# Reshaping an antibody around a target tryptophan

A tryptophan in a loop of the DUF6233 domain-containing protein from Streptomyces lay at the centre of this site, contacted by both chains of an antibody Fv. All structures and binding outcomes here were computed, and none has experimental support.

Target sequence: MPPPEWLIERGLDRSSLVAVHTGDCWDPGKRQMPATREQARDAIRQQVPACSKCRPDTRLGLLE

Starting antibody: VH: QITLKESGPTLVKPTQTLTLTCTFSGFSMSDDGVKVSWIRQPPGKALEWLALINNYDVKENNPSLKSRLTVTKDTSKNQVVLTMTNMDPVDTATYYCARDYGSTAFDYWGQGTLVTVSS VL: DIQMTQSPSSLSTSVGDRVTITCRASQGILNYLAWYQQKPGKAPKLLIYEASTLQSGVASRFSGSGSGTDFTFTISSLQPEDVATYFCQQQLSPSMTFGQGTKLEIK

The predicted pose of the binder on its target:
């Protein structure tokens, strides 16, 4: 089964968004949900943190 | 209740391929946020991280050894397997497997297995 | 690779003393740093992760601080069972590097 292209990490309440990861992140934490490119972009635009280990913001071209 | 154990040959000859198996219990490679790594320690020296595999089958290898290492998992058997090609006497070390769960660093380790590379 | 420079390389002190060990990263690693204890012939034991979070079941005399490049590990009052080698480790990069270790002995 191929990995998703993007992952979004949810908080303990499973409704808050904690971080965005690339699908190939080696350390995507817990409570992951698969995400589309647009969902990942929208989350970062709404100030969800980009993972420091896999830098999805750089890969999506949203850095800065 | 969480345990890991390394198994495989303890003596290999130079140029041979080493295959080590980590068998664990108390968690699964399908668990949310799980990673298993291989780490080695030459006698009297520092720990050196080798490779990891996570629950999404994402793999990372130590770049200094990159083409020599292959890591795979068998979730149904609770196993992670390391293959290391072209062994050399400098690769003599104790080899460990260790778990990282939810980014808590290596919270559980196997006991380690000493692998000696000698003719 | 992110190099981890640990200091001192060895330390001999008395029961009840405060012990301080430092770890410096060659580049910023945020708070992605762990500390381990290793006794001869044994696997490392995790003490602290994310620079300052004490692992479950670890004695409260152990603590960690720092961020970025400079990190400190402290034993507030040394006990006889704390004789061991202590290692730091970064987890920002998947090439997760360890310090060379600090051997702690009792005078």
């Amino acid at each position: 089964m191929p990995p998703p292209e993007w992952l979004i990490e949810r908080g303990l309440d499973r409704s808050s968004l904690v971080a965005v990861h690339t699908g190939d992140c080696w350390d995507p934490g817990k409570r992951q949900m698969p995400a589309t490119r647009e969902q990942a972009r929208d989350a970062i635009r709404q100030q969800v943190p980009a993972c420091s280990k896999c830098r999805p913001d750089t890969r999506l071209g949203l850095l800065e | 209740q969480i345990t890991l154990k390394e198994s495989g040959p303890t003596l290999v000859k130079p140029t041979q391929t080493l295959t080590l198996t980590c068998t664990f219990s108390g968690f699964s490679m399908s668990d949310d946020g799980v990673k298993v790594s291989w780490i080695r320690q030459p006698p009297g020296k520092a720990l050196e991280w080798l490779a990891l595999i996570n629950n999404y089958d994402v793999k990372e290898n130590n770049p200094s050894l990159k083409s020599r290492l292959t890591v795979t998992k068998d979730t149904s058997k609770n196993q992670v397997v390391l293959t290391m090609t072209n062994m050399d006497p400098v690769d003599t070390a104790t080899y460990y497997c260790a778990r990282d769960y939810g980014s808590t660093a290596f919270d559980y380790w196997g006991q380690g297995t000493l692998v000696t590379v000698s003719s | 690779d992110i190099q981890m420079t640990q200091s001192p390389s060895s330390l001999s002190t008395s029961v009840g003393d405060r012990v301080t060990i430092t770890c410096r990263a060659s580049q910023g690693i945020l708070n992605y740093l762990a500390w381990y204890q290793q006794k001869p012939g044994k696997a490392p034991k995790l003490l602290i992760y994310e620079a300052s979070t004490l692992q479950s079941g670890v004695a409260s005399r152990f603590s960690g601080s720092g961020s970025g490049t400079d990190f400190t590990f402290t034993i507030s009052s040394l006990q006889p069972e704390d004789v061991a080698t202590y290692f730091c480790q970064q987890q920002l990069s998947p090439s997760m590097t360890f310090g060379q270790g600090t051997k702690l002995e009792i005078k």

The prefixes H: and L: mark the antibody's heavy and light chains, and target residues carry no prefix. Numbering is sequential along each chain.

In the starting model, H:K35, H:L52, H:V58, H:E60, L:P94 and L:M96 surrounded the tryptophan, W26, while H:N54 hydrogen-bonded to the backbone of C25 and W26. The heavy chain also reached along D27 to Q32, and the light chain met S52 and K53. Each candidate was made from, and compared with, the best design so far, called the parent.

## H:Y56F, L:Q91N and L:P94F

The variant with H:Y56F, L:Q91N and L:P94F showed better predicted binding and became the parent. Without its hydroxyl, the ring at H:56 still rested against L7, P28 and Q32, and the shorter L:N91 kept a backbone hydrogen bond to K53. L:F94 offered W26 an aromatic neighbour, while H:E60 slipped away from it. The contacts changed too little to show which substitution helped.

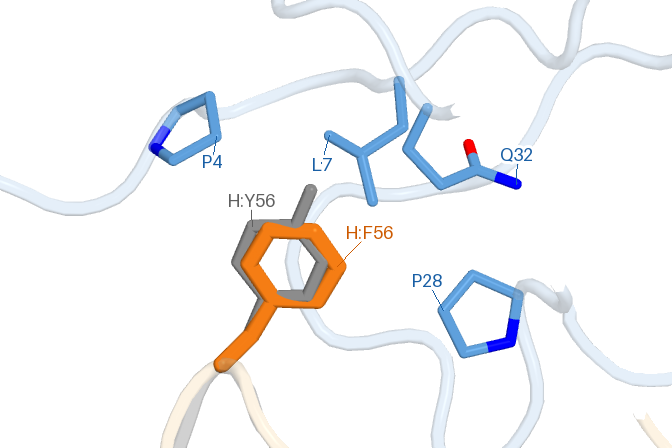
H:Y56F is shown near P4, L7, P28 and Q32, with the old side chain gray, the new one orange and target residues blue. In every panel, a dashed line is a polar contact in that particular model; the description keeps to bonds found in a majority of the models.

## H:K35I and H:E60R

Under H:K35I and H:E60R, predicted affinity moved upward, and both were carried forward. H:I35 gave up the lysine's salt bridge to D27 but stayed against W26 and D27. H:R60 hydrogen-bonded to the backbone of D24, whereas the glutamate had only grazed W26. A nonpolar neighbour for the tryptophan, or a positive charge near acidic D24, may have outweighed the lost bridge.

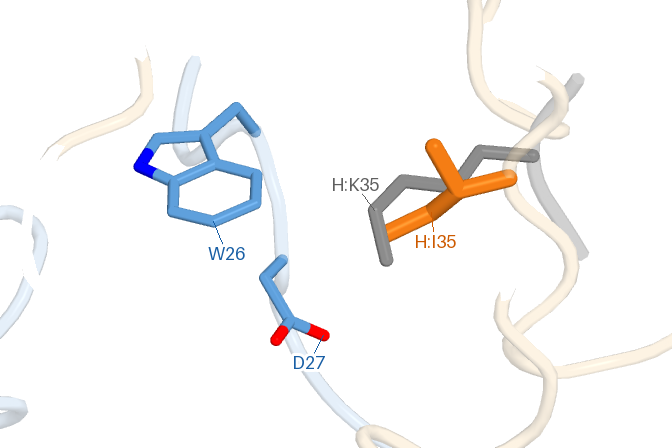
H:K35I is shown beside W26 and D27.

## H:G33Y, H:N54L and H:F56R

What H:G33Y, H:N54L and H:F56R did to modelled binding was reduce it sharply. H:Y33 gained contact with K30, but H:R56 only brushed L7 and Q32. H:L54 touched W26, yet its side chain could not replace the asparagine's hydrogen bonds to the target backbone. The antibody shifted and H:D32 lost its bond to R31, suggesting a broader loss of fit.

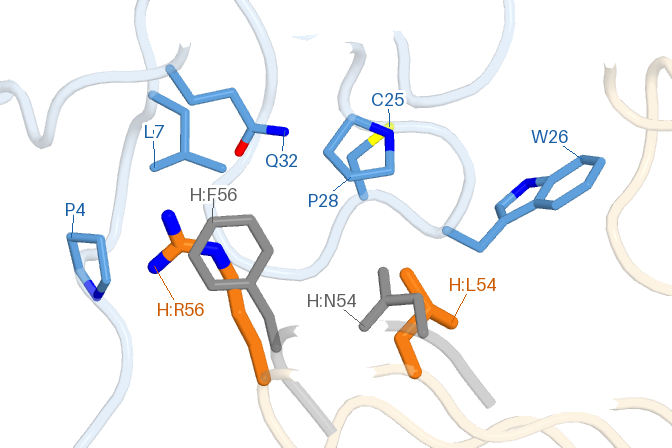
H:N54L and H:F56R are shown with L7, C25, W26, P28 and Q32.

## L:Y32A and L:S93P

The candidate carrying L:Y32A and L:S93P showed far poorer predicted binding. It could not be placed reliably on the target, so only the parent's contacts offered clues. Alanine removed a ring that had lain against K53, and proline may have distorted the light chain's third binding loop where serine had skimmed W26.

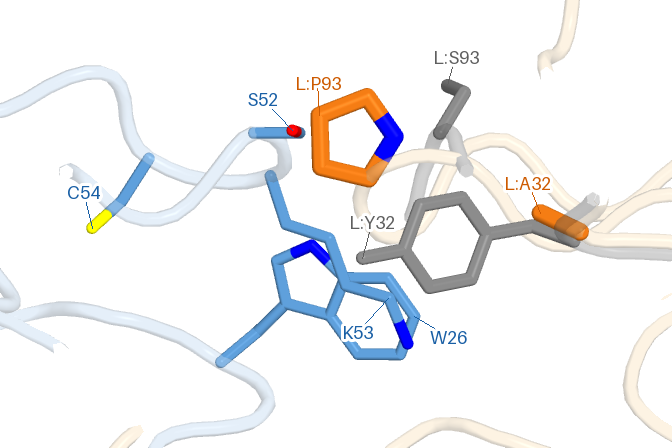
L:S93P and L:Y32A are overlaid on the parent's pose near W26, S52, K53 and C54.

## H:F56Y and L:N91D

Under H:F56Y and L:N91D, computed affinity moved steeply downward. The antibody settled in a different position. H:Y56 left the patch formed by L7, P28 and Q32 to meet R10, M33 and P34, and L:D91 exchanged the backbone bond to K53 for salt bridges with K30 and R31. Attractive new contacts evidently need not compensate for a displaced interface.

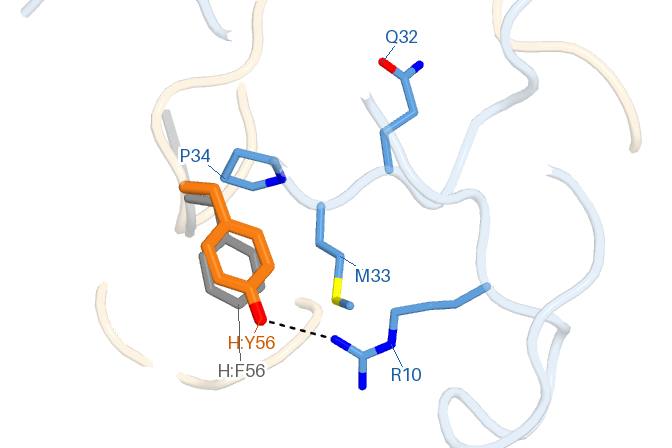
H:F56Y is shown near R10, Q32, M33 and P34, with the parent overlaid on the candidate's pose.

## H:F56L and H:D100S

The effect of H:F56L and H:D100S on predicted binding was to improve it, making this candidate the parent. H:D100 had sat close to the similarly charged D27, so serine plausibly relieved repulsion, even without a steady contact of its own. H:L56 touched its patch more lightly than phenylalanine had. Meanwhile, H:G33 gained a backbone-to-backbone hydrogen bond with G29, and H:D32 switched from the backbone of R31 to that of Q32. Either substitution could have allowed this adjustment.

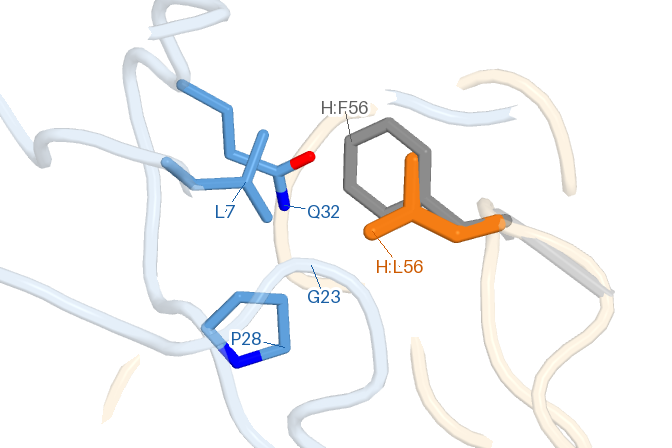
H:F56L is shown with L7, G23, P28 and Q32.

## H:G33L and H:L52E

The H:G33L and H:L52E variant showed much poorer modelled binding. No trustworthy arrangement of the complex emerged. Leucine may have crowded the glycine's close approach to G29, while glutamate put a charge where H:L52 had given W26 a nonpolar surface.

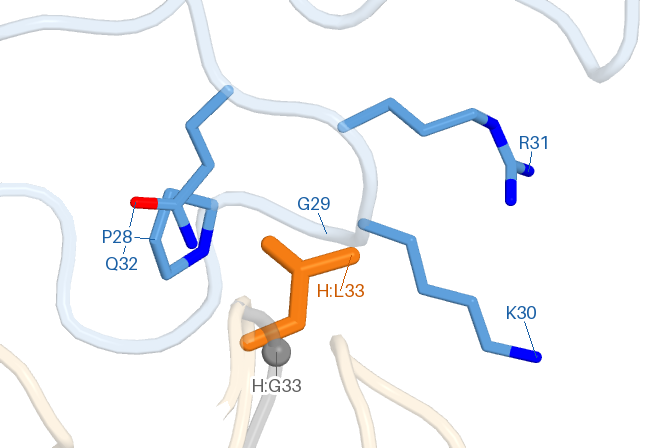
H:G33L is overlaid on the parent's pose beside target residues P28 to Q32.

## H:D32W and L:S93V

With H:D32W and L:S93V, expected affinity fell a long way. H:W32 still touched Q32 but lost the aspartate's hydrogen bond to that backbone and its contact with K30. The parent's hydrogen bond from H:N55 to Q32 also disappeared. L:V93, like serine, hardly reached W26, so the visible damage lay around H:32, although neither substitution was tested alone.

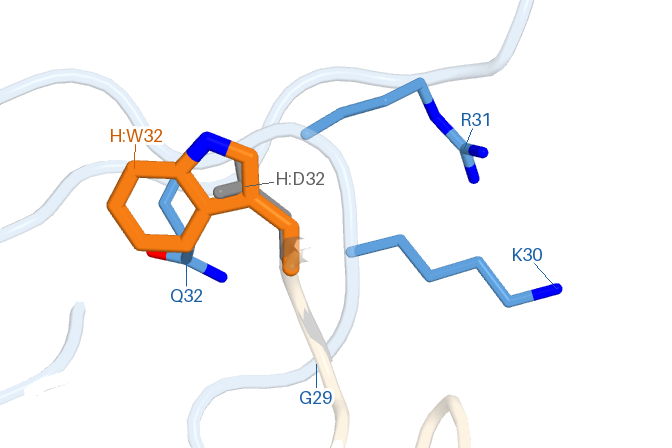
H:D32W is shown with G29, K30, R31 and Q32.

## H:L52D and L:F94L

What H:L52D and L:F94L did to computed binding was weaken it greatly. Both original side chains had lain against W26, and the candidate had no dependable placement. Burying an aspartate is costly because it must shed water, and leucine would have offered the tryptophan less surface than phenylalanine.

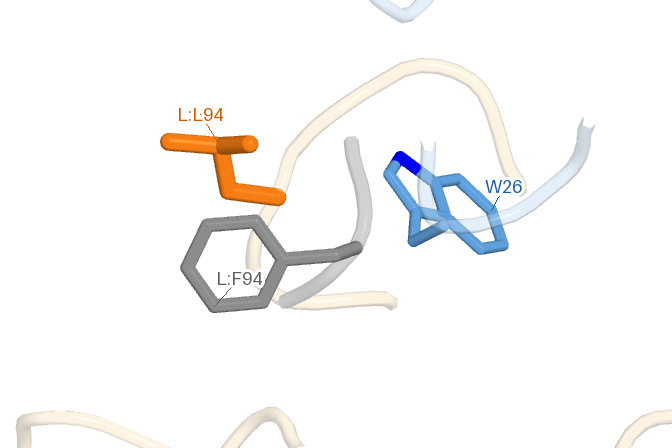
L:F94L is overlaid on the parent's pose next to W26.

## H:L56Y and L:N91E

The candidate with H:L56Y and L:N91E showed far poorer predicted binding. Tyrosine restored fuller contact with L7, P28 and Q32, but the bond between H:G33 and G29 vanished, and H:D32 returned from Q32 to R31. L:E91 also lost the backbone bond to K53. Closer packing at one spot apparently could not offset these changes.

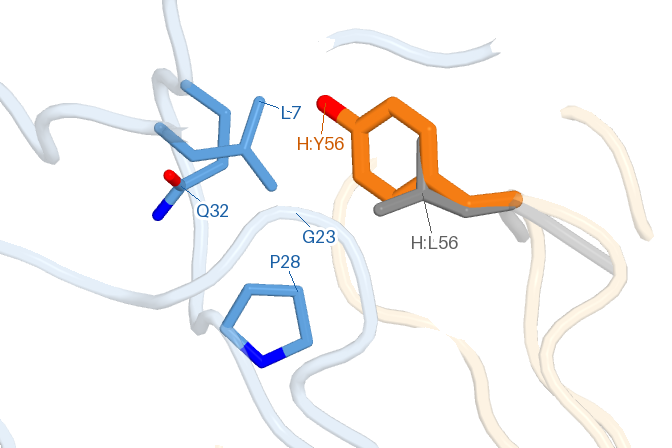
H:L56Y is shown with L7, G23, P28 and Q32.

## H:D32L, H:I35L and H:V58I

Under H:D32L, H:I35L and H:V58I, modelled affinity moved downward. H:L32 stayed against Q32 but no longer met K30, and the hydrogen bonds to Q32 from this position and H:N55 were again lost. H:L35 kept W26 but let go of D27, while H:I58 preserved the valine's contacts with D24 and W26. The missing polar bonds offered a likely explanation.

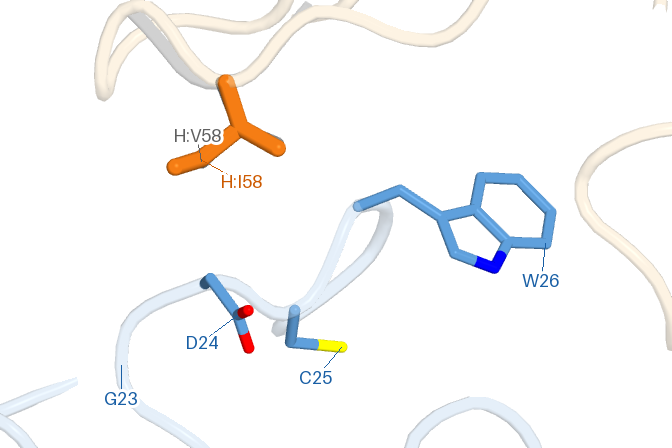
H:V58I is shown with G23, D24, C25 and W26.

## H:L56D and L:F94Y

The effect of H:L56D and L:F94Y on predicted binding was to reduce it severely. The complex was too uncertain for its contacts to be read. Aspartate may have been ill suited to nonpolar L7 and P28, and the added hydroxyl of L:Y94 may have lacked room or a partner beside W26.

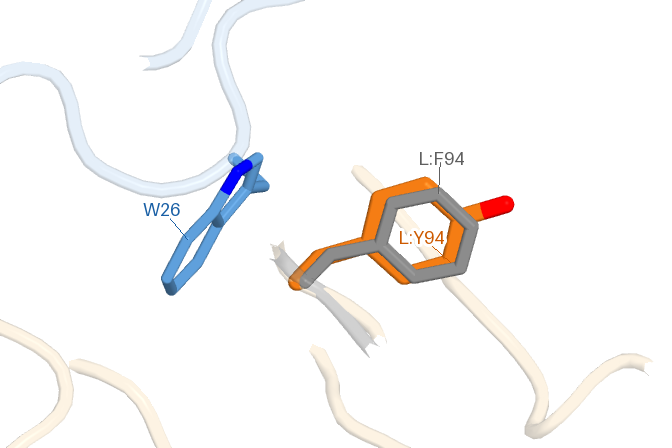
L:F94Y is overlaid on the parent's pose beside W26.

## H:G102Q and L:S93V

The H:G102Q and L:S93V variant showed poorer computed binding. Glutamine leaned on K30, which glycine had scarcely reached, and L:V93 remained at the fringe of W26. H:R60 gained a salt bridge with D24 and H:L56 closed on P28, but H:D32 moved back to R31 and H:N55 lost its bond to Q32. Releasing Q32 seemed to cost more than the additions returned.

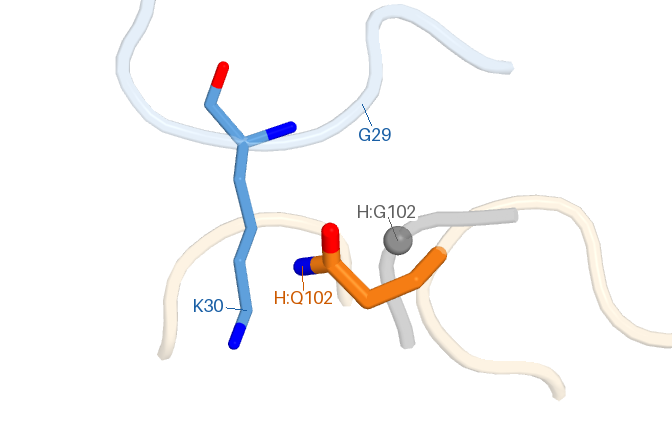
H:G102Q is shown with G29 and K30.

## H:G33Y, H:N55S and L:L92Y

Under H:G33Y, H:N55S and L:L92Y, predicted affinity dropped sharply. H:Y33 lay against G29 and K30 without the glycine's backbone bond, H:S55 no longer bonded to Q32, and L:Y92 left S52 for glancing contact with W26 and K53. L:Y32 gained a hydrogen bond to S52, but H:D32 lost its K30 contact and Q32 bond, and L:M96 parted from W26. The losses were too widespread to assign to one substitution.

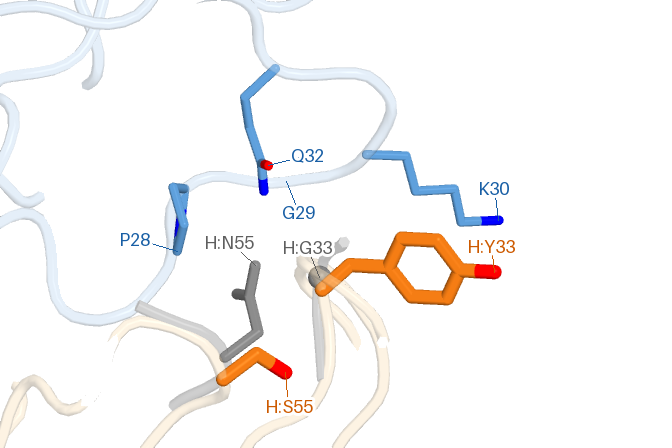
H:G33Y and H:N55S are shown with P28, G29, K30 and Q32.

## H:L56N, L:N91D and L:F94P

What H:L56N, L:N91D and L:F94P did to modelled binding was essentially nothing, and the parent was retained. H:N56 replaced light contacts with a hydrogen bond to Q32, L:D91 kept the backbone bond to K53, and L:P94 still met W26. L:N91D had earlier accompanied a displaced antibody, so its tolerability probably depended on the surrounding sequence.

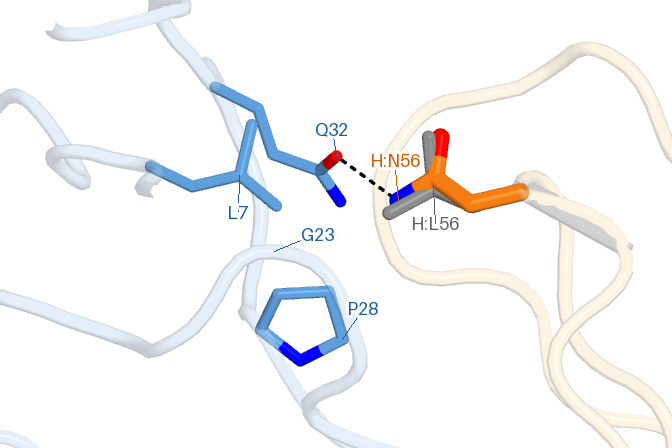
H:L56N is shown with L7, G23, P28 and Q32.

## H:D32P, H:L52D and H:L56V

The candidate bearing H:D32P, H:L52D and H:L56V showed much poorer predicted binding. As with the other acidic replacements of H:L52, no reliable pose was found, consistent with a charge being unwelcome beside W26. Proline also removed the side chain that had bonded to the Q32 backbone, and valine shortened one already at the limit of its reach.

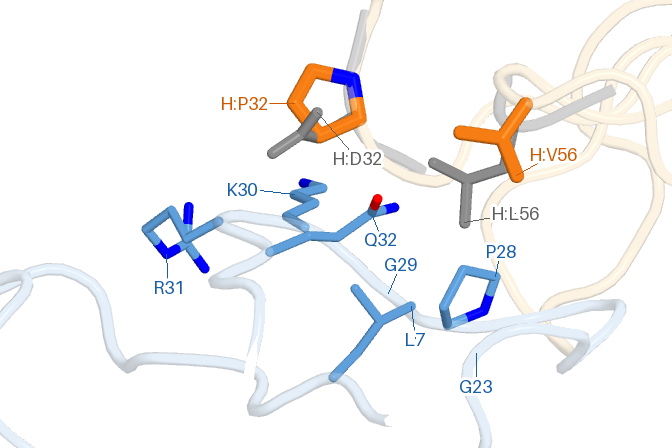
H:D32P and H:L56V are overlaid on the parent's pose near L7, G23 and P28 to Q32.

## L:L92I and L:F94T

With L:L92I and L:F94T, computed affinity moved downward. Isoleucine, which branches closer to the backbone, lost the leucine's contact with S52 and only skirted W26 and K53. L:T94 still met W26, but with a smaller, more polar side chain. Either change could have loosened the light chain's fit.

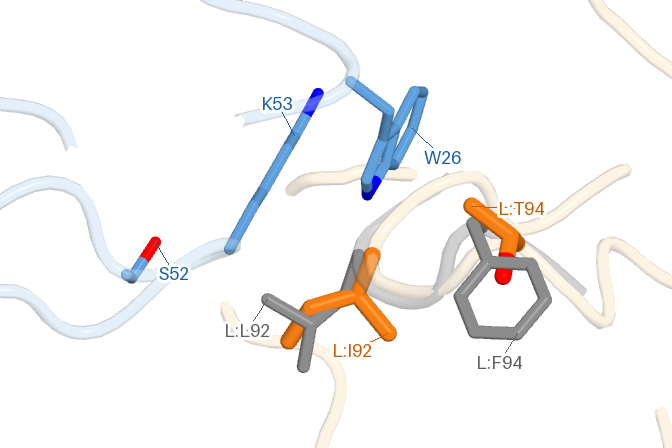
L:L92I and L:F94T are shown with W26, S52 and K53.

## The resulting design

The best design was the candidate that introduced H:F56L and H:D100S. Relative to the start it carried H:K35I, H:Y56L, H:E60R, H:D100S, L:Q91N and L:P94F. Its predicted binding was far better than the starting antibody's, and its interface was modelled with confidence.

Final sequence: VH: QITLKESGPTLVKPTQTLTLTCTFSGFSMSDDGVIVSWIRQPPGKALEWLALINNLDVKRNNPSLKSRLTVTKDTSKNQVVLTMTNMDPVDTATYYCARSYGSTAFDYWGQGTLVTVSS VL: DIQMTQSPSSLSTSVGDRVTITCRASQGILNYLAWYQQKPGKAPKLLIYEASTLQSGVASRFSGSGSGTDFTFTISSLQPEDVATYFCQQNLSFSMTFGQGTKLEIK

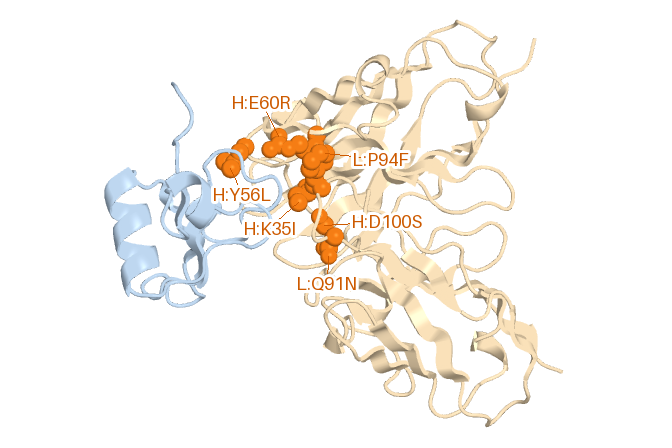
The whole complex is shown with the target pale blue, the antibody pale orange and side chains that differ from the start as orange spheres.

## What this target wants from a binder

Because substitutions always came in groups, preferences at single positions remain inferences. Around W26, the predictions favored nonpolar side chains: H:I35, H:L52, H:V58, L:M96 and L:F94, with proline also tolerated at L:94. Near acidic D24 and D27, they favored designs with arginine at H:60 and neutral serine at H:100 in place of negative charges.

They also favored hydrogen bonds along the tryptophan's loop and on to Q32: H:N54 to the backbone of C25 and W26, a glycine at H:33 against G29, and the short, polar H:D32 and H:N55 to Q32. At H:56, medium-sized leucine or asparagine sufficed. On the light chain, the preferred design kept the ring of L:Y32 and the backbone bond of L:N91 at K53, with L:L92 against S52.

The changes to avoid, by these predictions, were acids at H:52, bulk at H:33, hydrophobic replacements for H:D32 or H:N54, and extra side-chain contact gained at the expense of the hydrogen bonds to G29 and Q32.